# Substitutions in a minibinder designed against a Tumebacillus tetratricopeptide repeat protein

The target was a tetratricopeptide repeat protein from Tumebacillus, possibly a single domain of it.

Target sequence: MSLEKKKVKALDLMEVKDYANAITLFKTIIQSPEFDTFEEKHLVYQSLGVSYLEMHAFDDAISALKASLACSPEPIETADYVTLADTHSFLSVAYEEKSAFGFDPVEGVKGAIAWH

Starting binder sequence: MDEKVEKALAKFFEEVEELKKFIKSAKSAEERKEIKKYFKKFAKFFAKLYKALGGYDKDRREILKAWLKLKMKVRFSA

In silico complex, binder last:
């Protein structure tokens, strides 16, 4: 199955809230040799992070969302800025929820403020 | 919650479903180009709504999740 077909399948899994299988498929995509030259790598990492967040795997969600930021392209249009800002918003949610079961409320606030 | 914000929230989810239908039915390069054009305009609406939902963390989370899934459909569709 091509990387493009795997992406579509992973999205379908998220639509039916099968986040565990979506995570497995996203990790397969990331481990593929073709991923190094894949356009929109940041969207794959973002989607993995959100899937982890829905599973309450907060440390894994934070790691994936940071990877999304690290490979995000320079914003050119409003949609690019929204994409960058929504990653920061998910990171804020992950820190806030992790804080509810542990703590680091300062990092959560930093993530939420980034949308400003 | 402000009534205008409540109406915008309802409209957001309605437009998400309409765009999903458009993405699923699109066959031509022209239709896919129109989807991308509409999505850019919708991104501005999302950003304004997200800001207006300050203090409503549940609602912010819900539109953020719907936005991500829609973005993936636009970017990952053939």
């Amino acid at each position: 199955m091509s990387l493009e077909k795997k992406k579509v399948k992973a999205l379908d899994l998220m639509e039916v809230k099968d986040y565990a299988n979506a995570i497995t498929l996203f990790k397969t995509i990331i481990q593929s040799p073709e991923f190094d030259t894949f356009e929109e790598k940041h969207l794959v990492y973002q989607s993995l992070g959100v899937s982890y967040l829905e599973m309450h795997a907060f440390d894994d969600a934070i790691s994936a969302l940071k990877a999304s930021l690290a490979c995000s392209p320079e914003p050119i249009e409003t949609a690019d800025y929204v994409t960058l800002a929504d990653t920061h918003s998910f990171l804020s949610v992950a820190y806030e929820e992790k804080s509810a079961f542990g703590f680091d409320p300062v990092e959560g606030v930093k993530g939420a403020i980034a949308w400003h | 919650m402000d009534e205008k914000v409540e109406k915008a929230l309802a409209k957001f989810f309605e437009e998400v479903e309409e765009l999903k239908k458009f993405i699923k039915s699109a066959k031509s390069a022209e239709e896919r180009k129109e989807i991308k054009k509409y999505f850019k305009k919708f991104a501005k609406f999302f950003a304004k709504l997200y800001k207006a939902l300050g203090g409503y963390d549940k609602d912010r989370r819900e539109i953020l999740k719907a936005w991500l899934k829609l973005k993936m459909k636009v970017r990952f569709s053939a």

All structures were modeled, so every binding effect is a prediction rather than a measurement.

## 1. K69Y/R75K

In the binder's third helix, Lys69 grazed target Leu11, Met14, Glu15 and Tyr19, while Arg75 lay against Leu43 and paired with Glu40. Predicted binding was much stronger, and this mutant became the current lead. Tyr69 packed against Met14 and Glu15 and hydrogen-bonded to Tyr19, while Lys75 kept only the Leu43 contact. The ring may have covered this patch better, although neither substitution was tested alone.

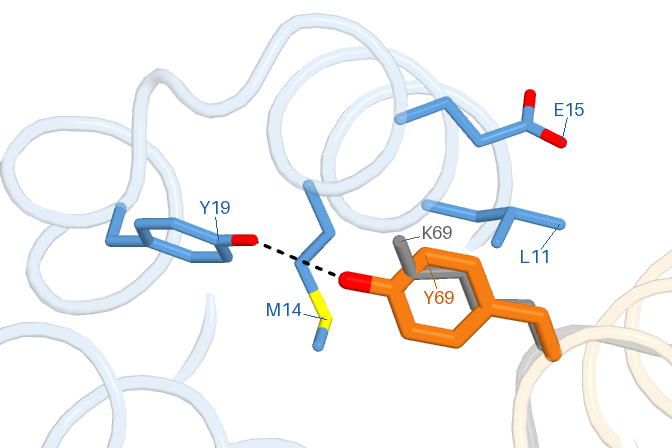
K69Y near target Leu11, Met14, Glu15 and Tyr19, with the old side chain gray, the new one orange and target residues blue. Dashes in these pictures mark polar contacts in a single prediction; the text follows the consensus of the predictions, so the two can differ.

## 2. R61L/M72F

Binder Arg61 touched target Val93 and formed a salt bridge with Glu96. Further along the third helix, Met72 nestled among Leu11, Met14, Leu43 and Ser47. The predicted effect was strongly negative, and no reliable binding mode emerged. Leucine could not preserve the salt bridge, and a rigid ring may have fitted poorly where flexible methionine had sat.

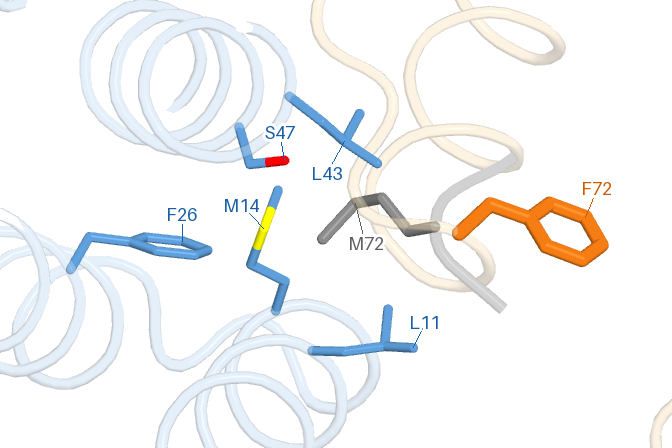
M72F overlaid on the earlier pose, with target Leu11, Met14, Phe26, Leu43 and Ser47.

## 3. K73I/F76Q

Near the binder's C-terminus, Lys73 contacted target Leu11 and paired with Glu15, while Phe76 rested on Lys7, Leu43 and Val44. These substitutions were expected to hurt binding severely and left the binder's placement uncertain. Losing the charge pair, the aromatic packing or both could have been responsible.

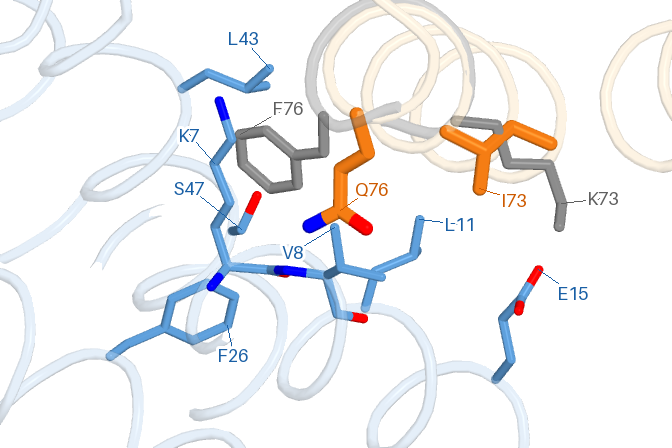
K73I/F76Q overlaid on the earlier pose, with target Lys7, Leu11, Glu15 and Leu43.

## 4. F46Q/Y50T

On the binder's second helix, Phe46 and Tyr50 both leaned on target Trp115. Phe46 also touched Val82, and Tyr50 hydrogen-bonded to Ser89. Predicted binding was far weaker. The binder shifted, Gln46 formed a hydrogen bond to Asp86, and Thr50 made no lasting contact. The new polar bond apparently could not replace the surface buried by the rings.

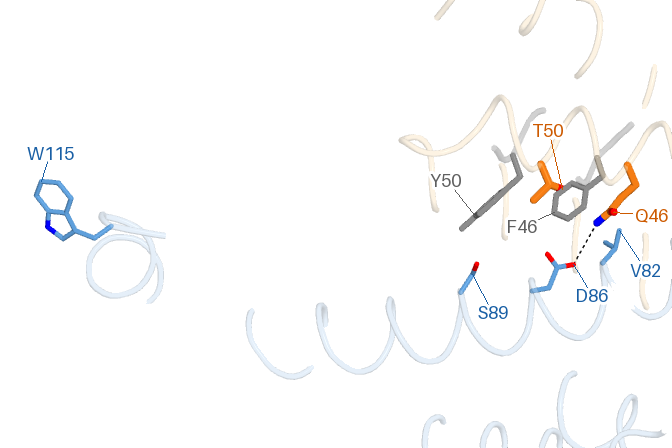
F46Q/Y50T with target Val82, Asp86, Ser89 and Trp115.

## 5. R61V/L64I/K75R

Binder Arg61 engaged target Val93 and Glu96, Leu64 lay across Asp86, Ser89 and Phe90, and Lys75 touched Leu43. The combination was predicted to be highly damaging, with no dependable model of the complex. Arg75 merely restored the starting residue, so suspicion fell on valine and isoleucine, whose β-branched side chains tend to suit helices less well.

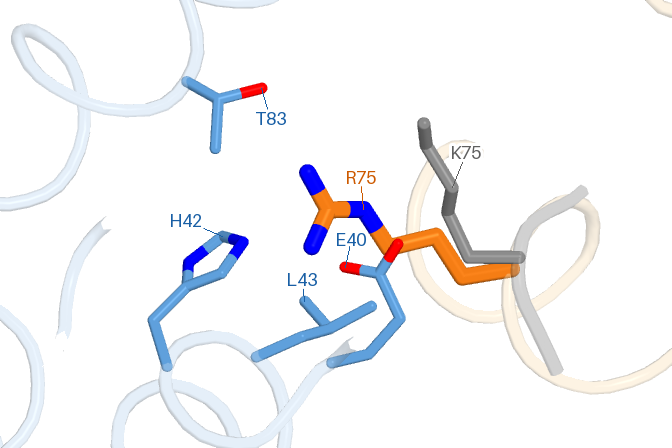
K75R overlaid on the earlier pose, with target Glu40, His42, Leu43 and Thr83.

## 6. L64I

This mutant changed only binder Leu64, which covered target Asp86, Ser89 and Phe90. The substitution was predicted to impair binding greatly, and the binder could not be placed with confidence. It could therefore have accounted for the preceding result by itself. Because isoleucine matches leucine in size and is similarly hydrophobic, branching next to the backbone was the likely problem.

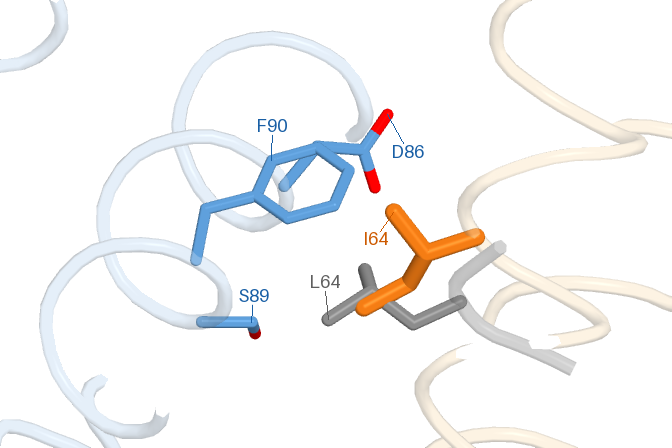
L64I with target Asp86, Ser89 and Phe90.

## 7. W67V

Binder Trp67, in the third helix, packed against target Val82 and Asp86 and hydrogen-bonded to the latter. Its replacement had a large negative predicted effect. Val67 scarcely reached either residue, and binder Lys44 and Arg61 lost their contacts with target Thr78 and Val93. The bulky indole probably filled space that valine could not, while also supplying a hydrogen-bond donor.

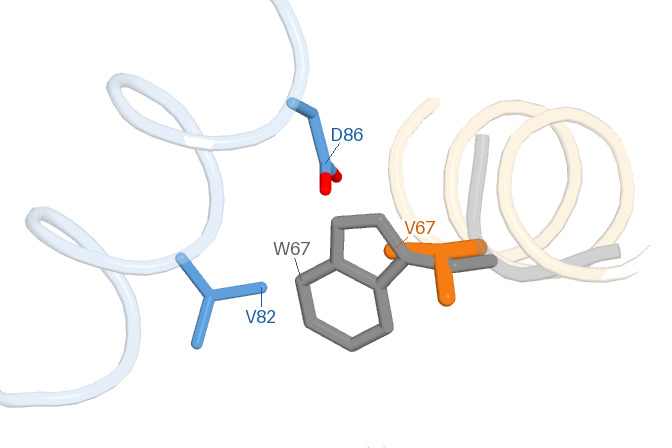
W67V with target Val82 and Asp86.

## 8. M72I/F76L

Binder Met72 sat among target Leu11, Met14, Leu43 and Ser47, one turn from Phe76, which touched Lys7, Leu43 and Val44. Predicted binding was much weaker, and the docking was unreliable. Both positions had remained hydrophobic, suggesting that at least one also required a particular length or shape.

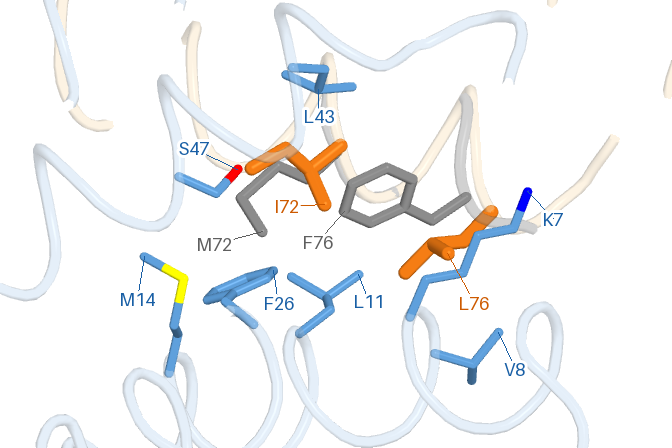
M72I/F76L overlaid on the earlier pose, with target Lys7, Leu11, Met14, Phe26 and Leu43.

## 9. K65A/Y69M

Binder Lys65 formed a salt bridge with target Glu54, while Tyr69 contacted Met14 and Glu15 and hydrogen-bonded to Tyr19. The pair of substitutions was expected to hurt considerably and yielded no convincing complex. Neither new side chain could maintain its predecessor's polar interaction, but their separate costs were unresolved.

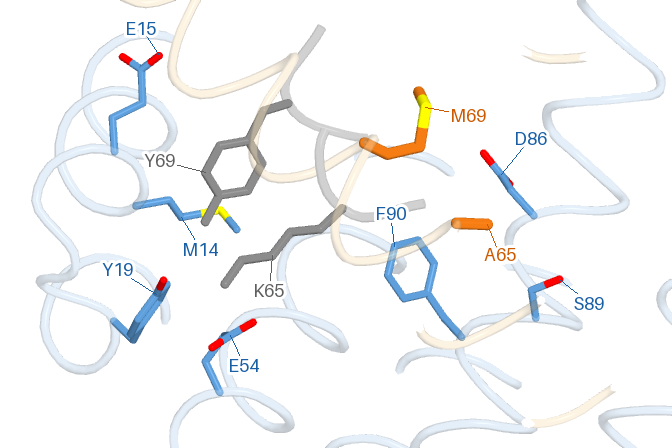
K65A/Y69M overlaid on the earlier pose, with target Met14, Glu15, Tyr19 and Glu54.

## 10. R61E/L68I/F76W

Binder Arg61 met target Val93 and Glu96, Leu68 packed against Gln46, Val50 and Phe90, and Phe76 touched Lys7, Leu43 and Val44. The predicted effect was sharply negative, leaving the binding mode undefined. Plausible causes included repulsion between Glu61 and the acidic target surface, β-branching at position 68 and crowding by the larger Trp76.

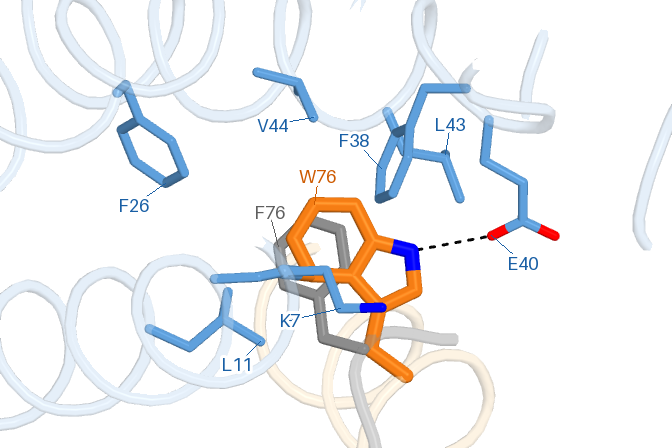
F76W with target Lys7, Leu11, Phe26, Leu43 and Val44.

## 11. Y69L/K75H

Binder Tyr69 lay on target Met14 and Glu15 and hydrogen-bonded to Tyr19, while Lys75 contacted Leu43. This mutant was predicted to improve binding and became the current lead. Leu69 retained only Met14, and His75 packed against both Glu40 and Leu43. Elsewhere, binder Tyr50 lost its hydrogen bond to target Ser89. The bond to Tyr19 thus appeared dispensable, and broader packing by the histidine may have contributed to the gain.

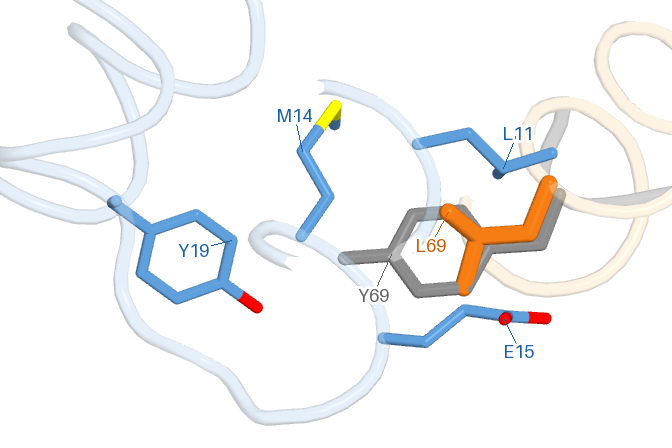
Y69L with target Leu11, Met14, Glu15 and Tyr19.

## 12. A43L/M72Q

Ala43, on the binder's second helix, touched target Val82, while Met72 occupied a pocket formed by Leu11, Met14, Phe26, Leu43 and Ser47. These changes were predicted to be very damaging. Leu43 of the binder reached target Thr78, Ala79 and Val82. Gln72 hydrogen-bonded to Lys7 and Ser47 but lost Met14 and Phe26. An amide probably suited this largely nonpolar pocket poorly, although the added bulk at position 43 may also have interfered.

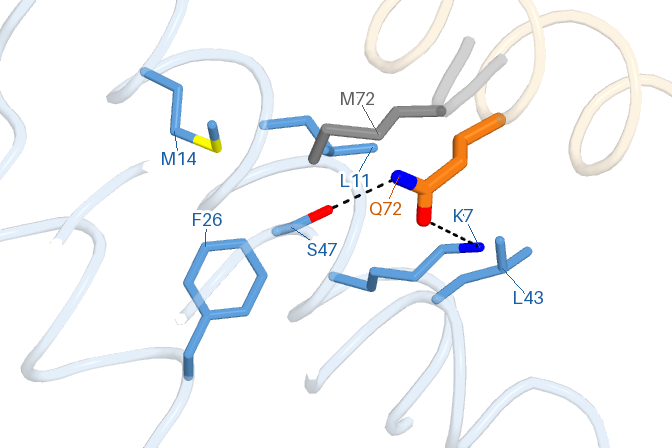
M72Q with target Lys7, Leu11, Met14, Phe26, Leu43 and Ser47.

## 13. L64V/H75M

Binder Leu64 rested on target Ser89 and Phe90, and His75 on Glu40 and Leu43. Predicted binding fell steeply, with no trustworthy placement of the binder. The result echoed L64I and again suggested that position 64 disfavored β-branching, though a cost from Met75 could not be excluded.

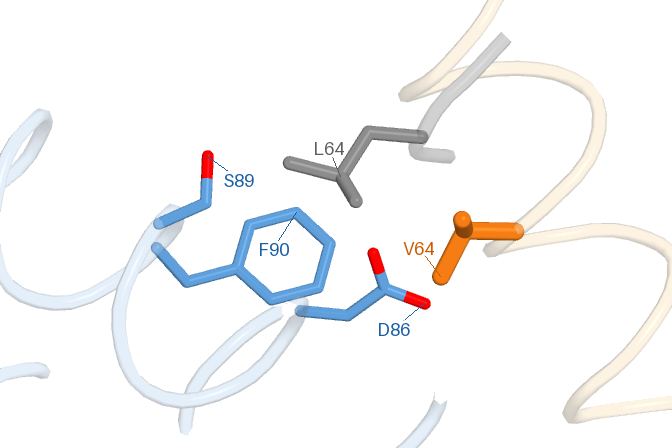
L64V with target Asp86, Ser89 and Phe90.

## 14. L69N/K71A

Binder Leu69 contacted target Met14. Nearby, Lys71 packed against Leu43, hydrogen-bonded to Gln46 and formed a salt bridge with Asp86. The substitutions were predicted to impair binding severely, and no well-defined complex was obtained. Alanine was probably too short to reach the lysine's partners, and asparagine offered Met14 little nonpolar surface.

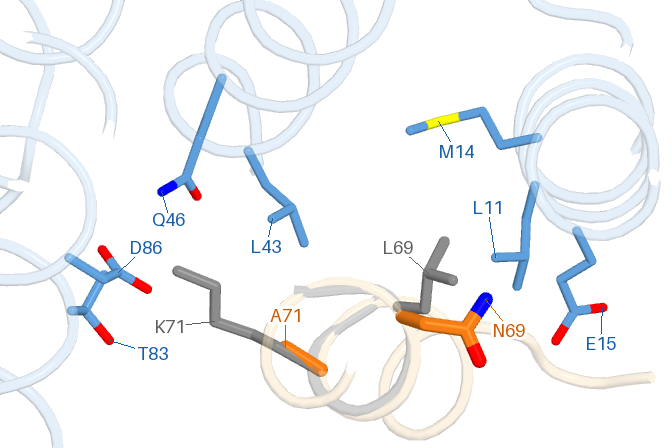
L69N/K71A overlaid on the earlier pose, with target Met14, Leu43, Gln46 and Asp86.

## 15. A43L/K44R/F76Y

Binder Ala43 touched target Val82, Lys44 brushed Thr78, and Phe76 lay against Lys7 and Leu43. This mutant was expected to hurt binding greatly, and its orientation on the target was uncertain. It shared A43L with mutant 12, consistent with limited room there, but the added hydroxyl of Tyr76 or the larger Arg44 could also have mattered.

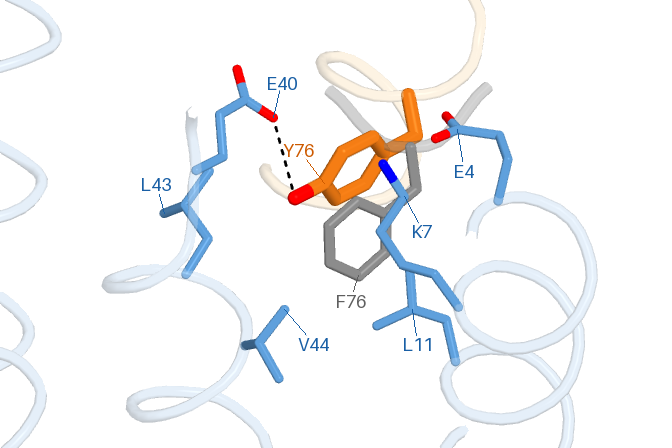
F76Y with target Lys7, Leu11, Leu43 and Val44.

## 16. K58R

Lys58, in the binder's third helix, had no persistent contact with the target. The substitution was predicted to be advantageous, and the mutant became the current lead. Arg58 made no stable contact either, so the interface contacts did not explain the gain.

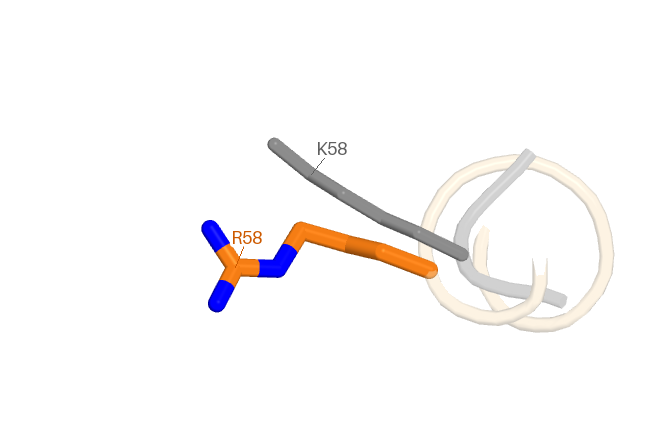
K58R, with no target residue close enough to be drawn.

## 17. R61Y/L64M/K71E

Binder Arg61 now touched target Leu53 and Val93 and paired with Glu54 and Glu97, while Leu64 contacted Ser89 and Phe90. Lys71 lay against Leu43 and Thr83 and made polar bonds to Gln46 and Asp86. Predicted binding was stronger, making this mutant the current lead. Tyr61 packed against Leu53, Glu54, Phe90 and Val93 and hydrogen-bonded to Glu54. Unbranched Met64 added Asp86 to the leucine's contacts, and Glu71 kept the lysine's packing while hydrogen-bonding to Thr83. Wider packing and new hydrogen bonds may have outweighed the lost salt bridges, although no substitution was isolated.

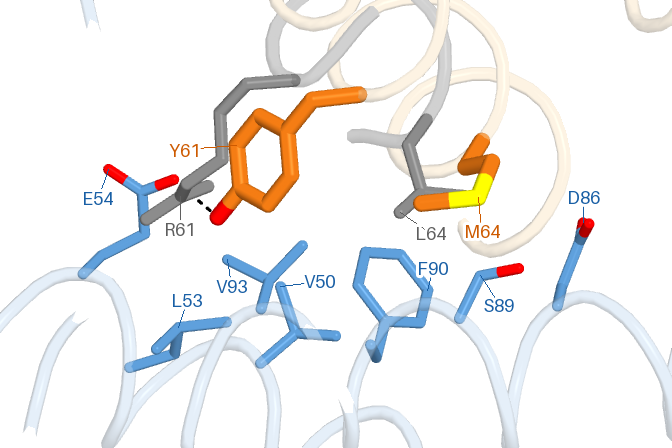
R61Y/L64M with target Leu53, Glu54, Asp86, Ser89, Phe90 and Val93.

## Final design and target preferences

Mutant 17 was the best design overall, with a confidently modeled interface and much stronger predicted binding than the starting binder. It carried K58R/R61Y/L64M/K69L/K71E/R75H.

Final binder sequence: MDEKVEKALAKFFEEVEELKKFIKSAKSAEERKEIKKYFKKFAKFFAKLYKALGGYDRDRYEIMKAWLLLEMKVHFSA

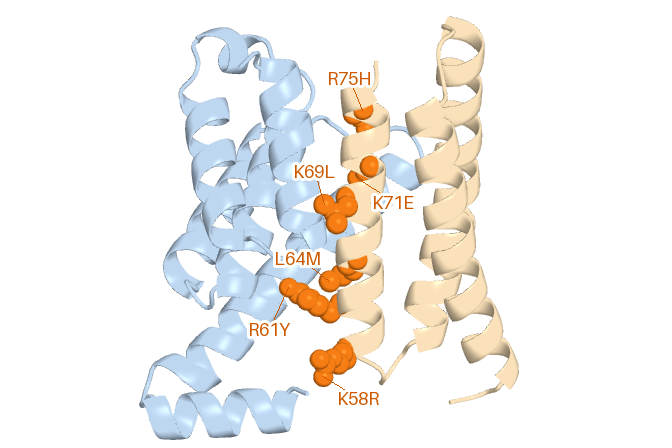
The final complex, with the target pale blue, the binder pale orange and side chains that differ from the start shown as orange spheres.

The predictions favored an interface carried by the binder's third helix and supported by its second. The clearest evidence came from single substitutions. Position 64, over target Ser89 and Phe90, needed a side chain without β-branching, such as leucine or methionine. Position 67, against Val82, favored bulky tryptophan over valine.

Combined substitutions gave less certain guidance. They favored methionine at binder position 72, in the pocket lined by target Leu11, Phe26 and Leu43, with phenylalanine at 76 beside Lys7. They also supported leucine at 68 against Val50, aromatic residues at 46 and 50, leucine or tyrosine at 69 against Met14, and histidine at 75 against Glu40 and Leu43. Positions 61 and 71 appeared to need reach and hydrogen-bonding ability more than positive charge, as supplied by tyrosine toward Glu54 and glutamate toward Thr83.

The changes to avoid on this evidence were β-branched residues along the contact face of the third helix, replacement of Met72 or Phe76, small or polar substitutes for the interfacial aromatics and, more tentatively, added bulk at binder position 43 or loss of the salt bridge between binder Lys65 and target Glu54.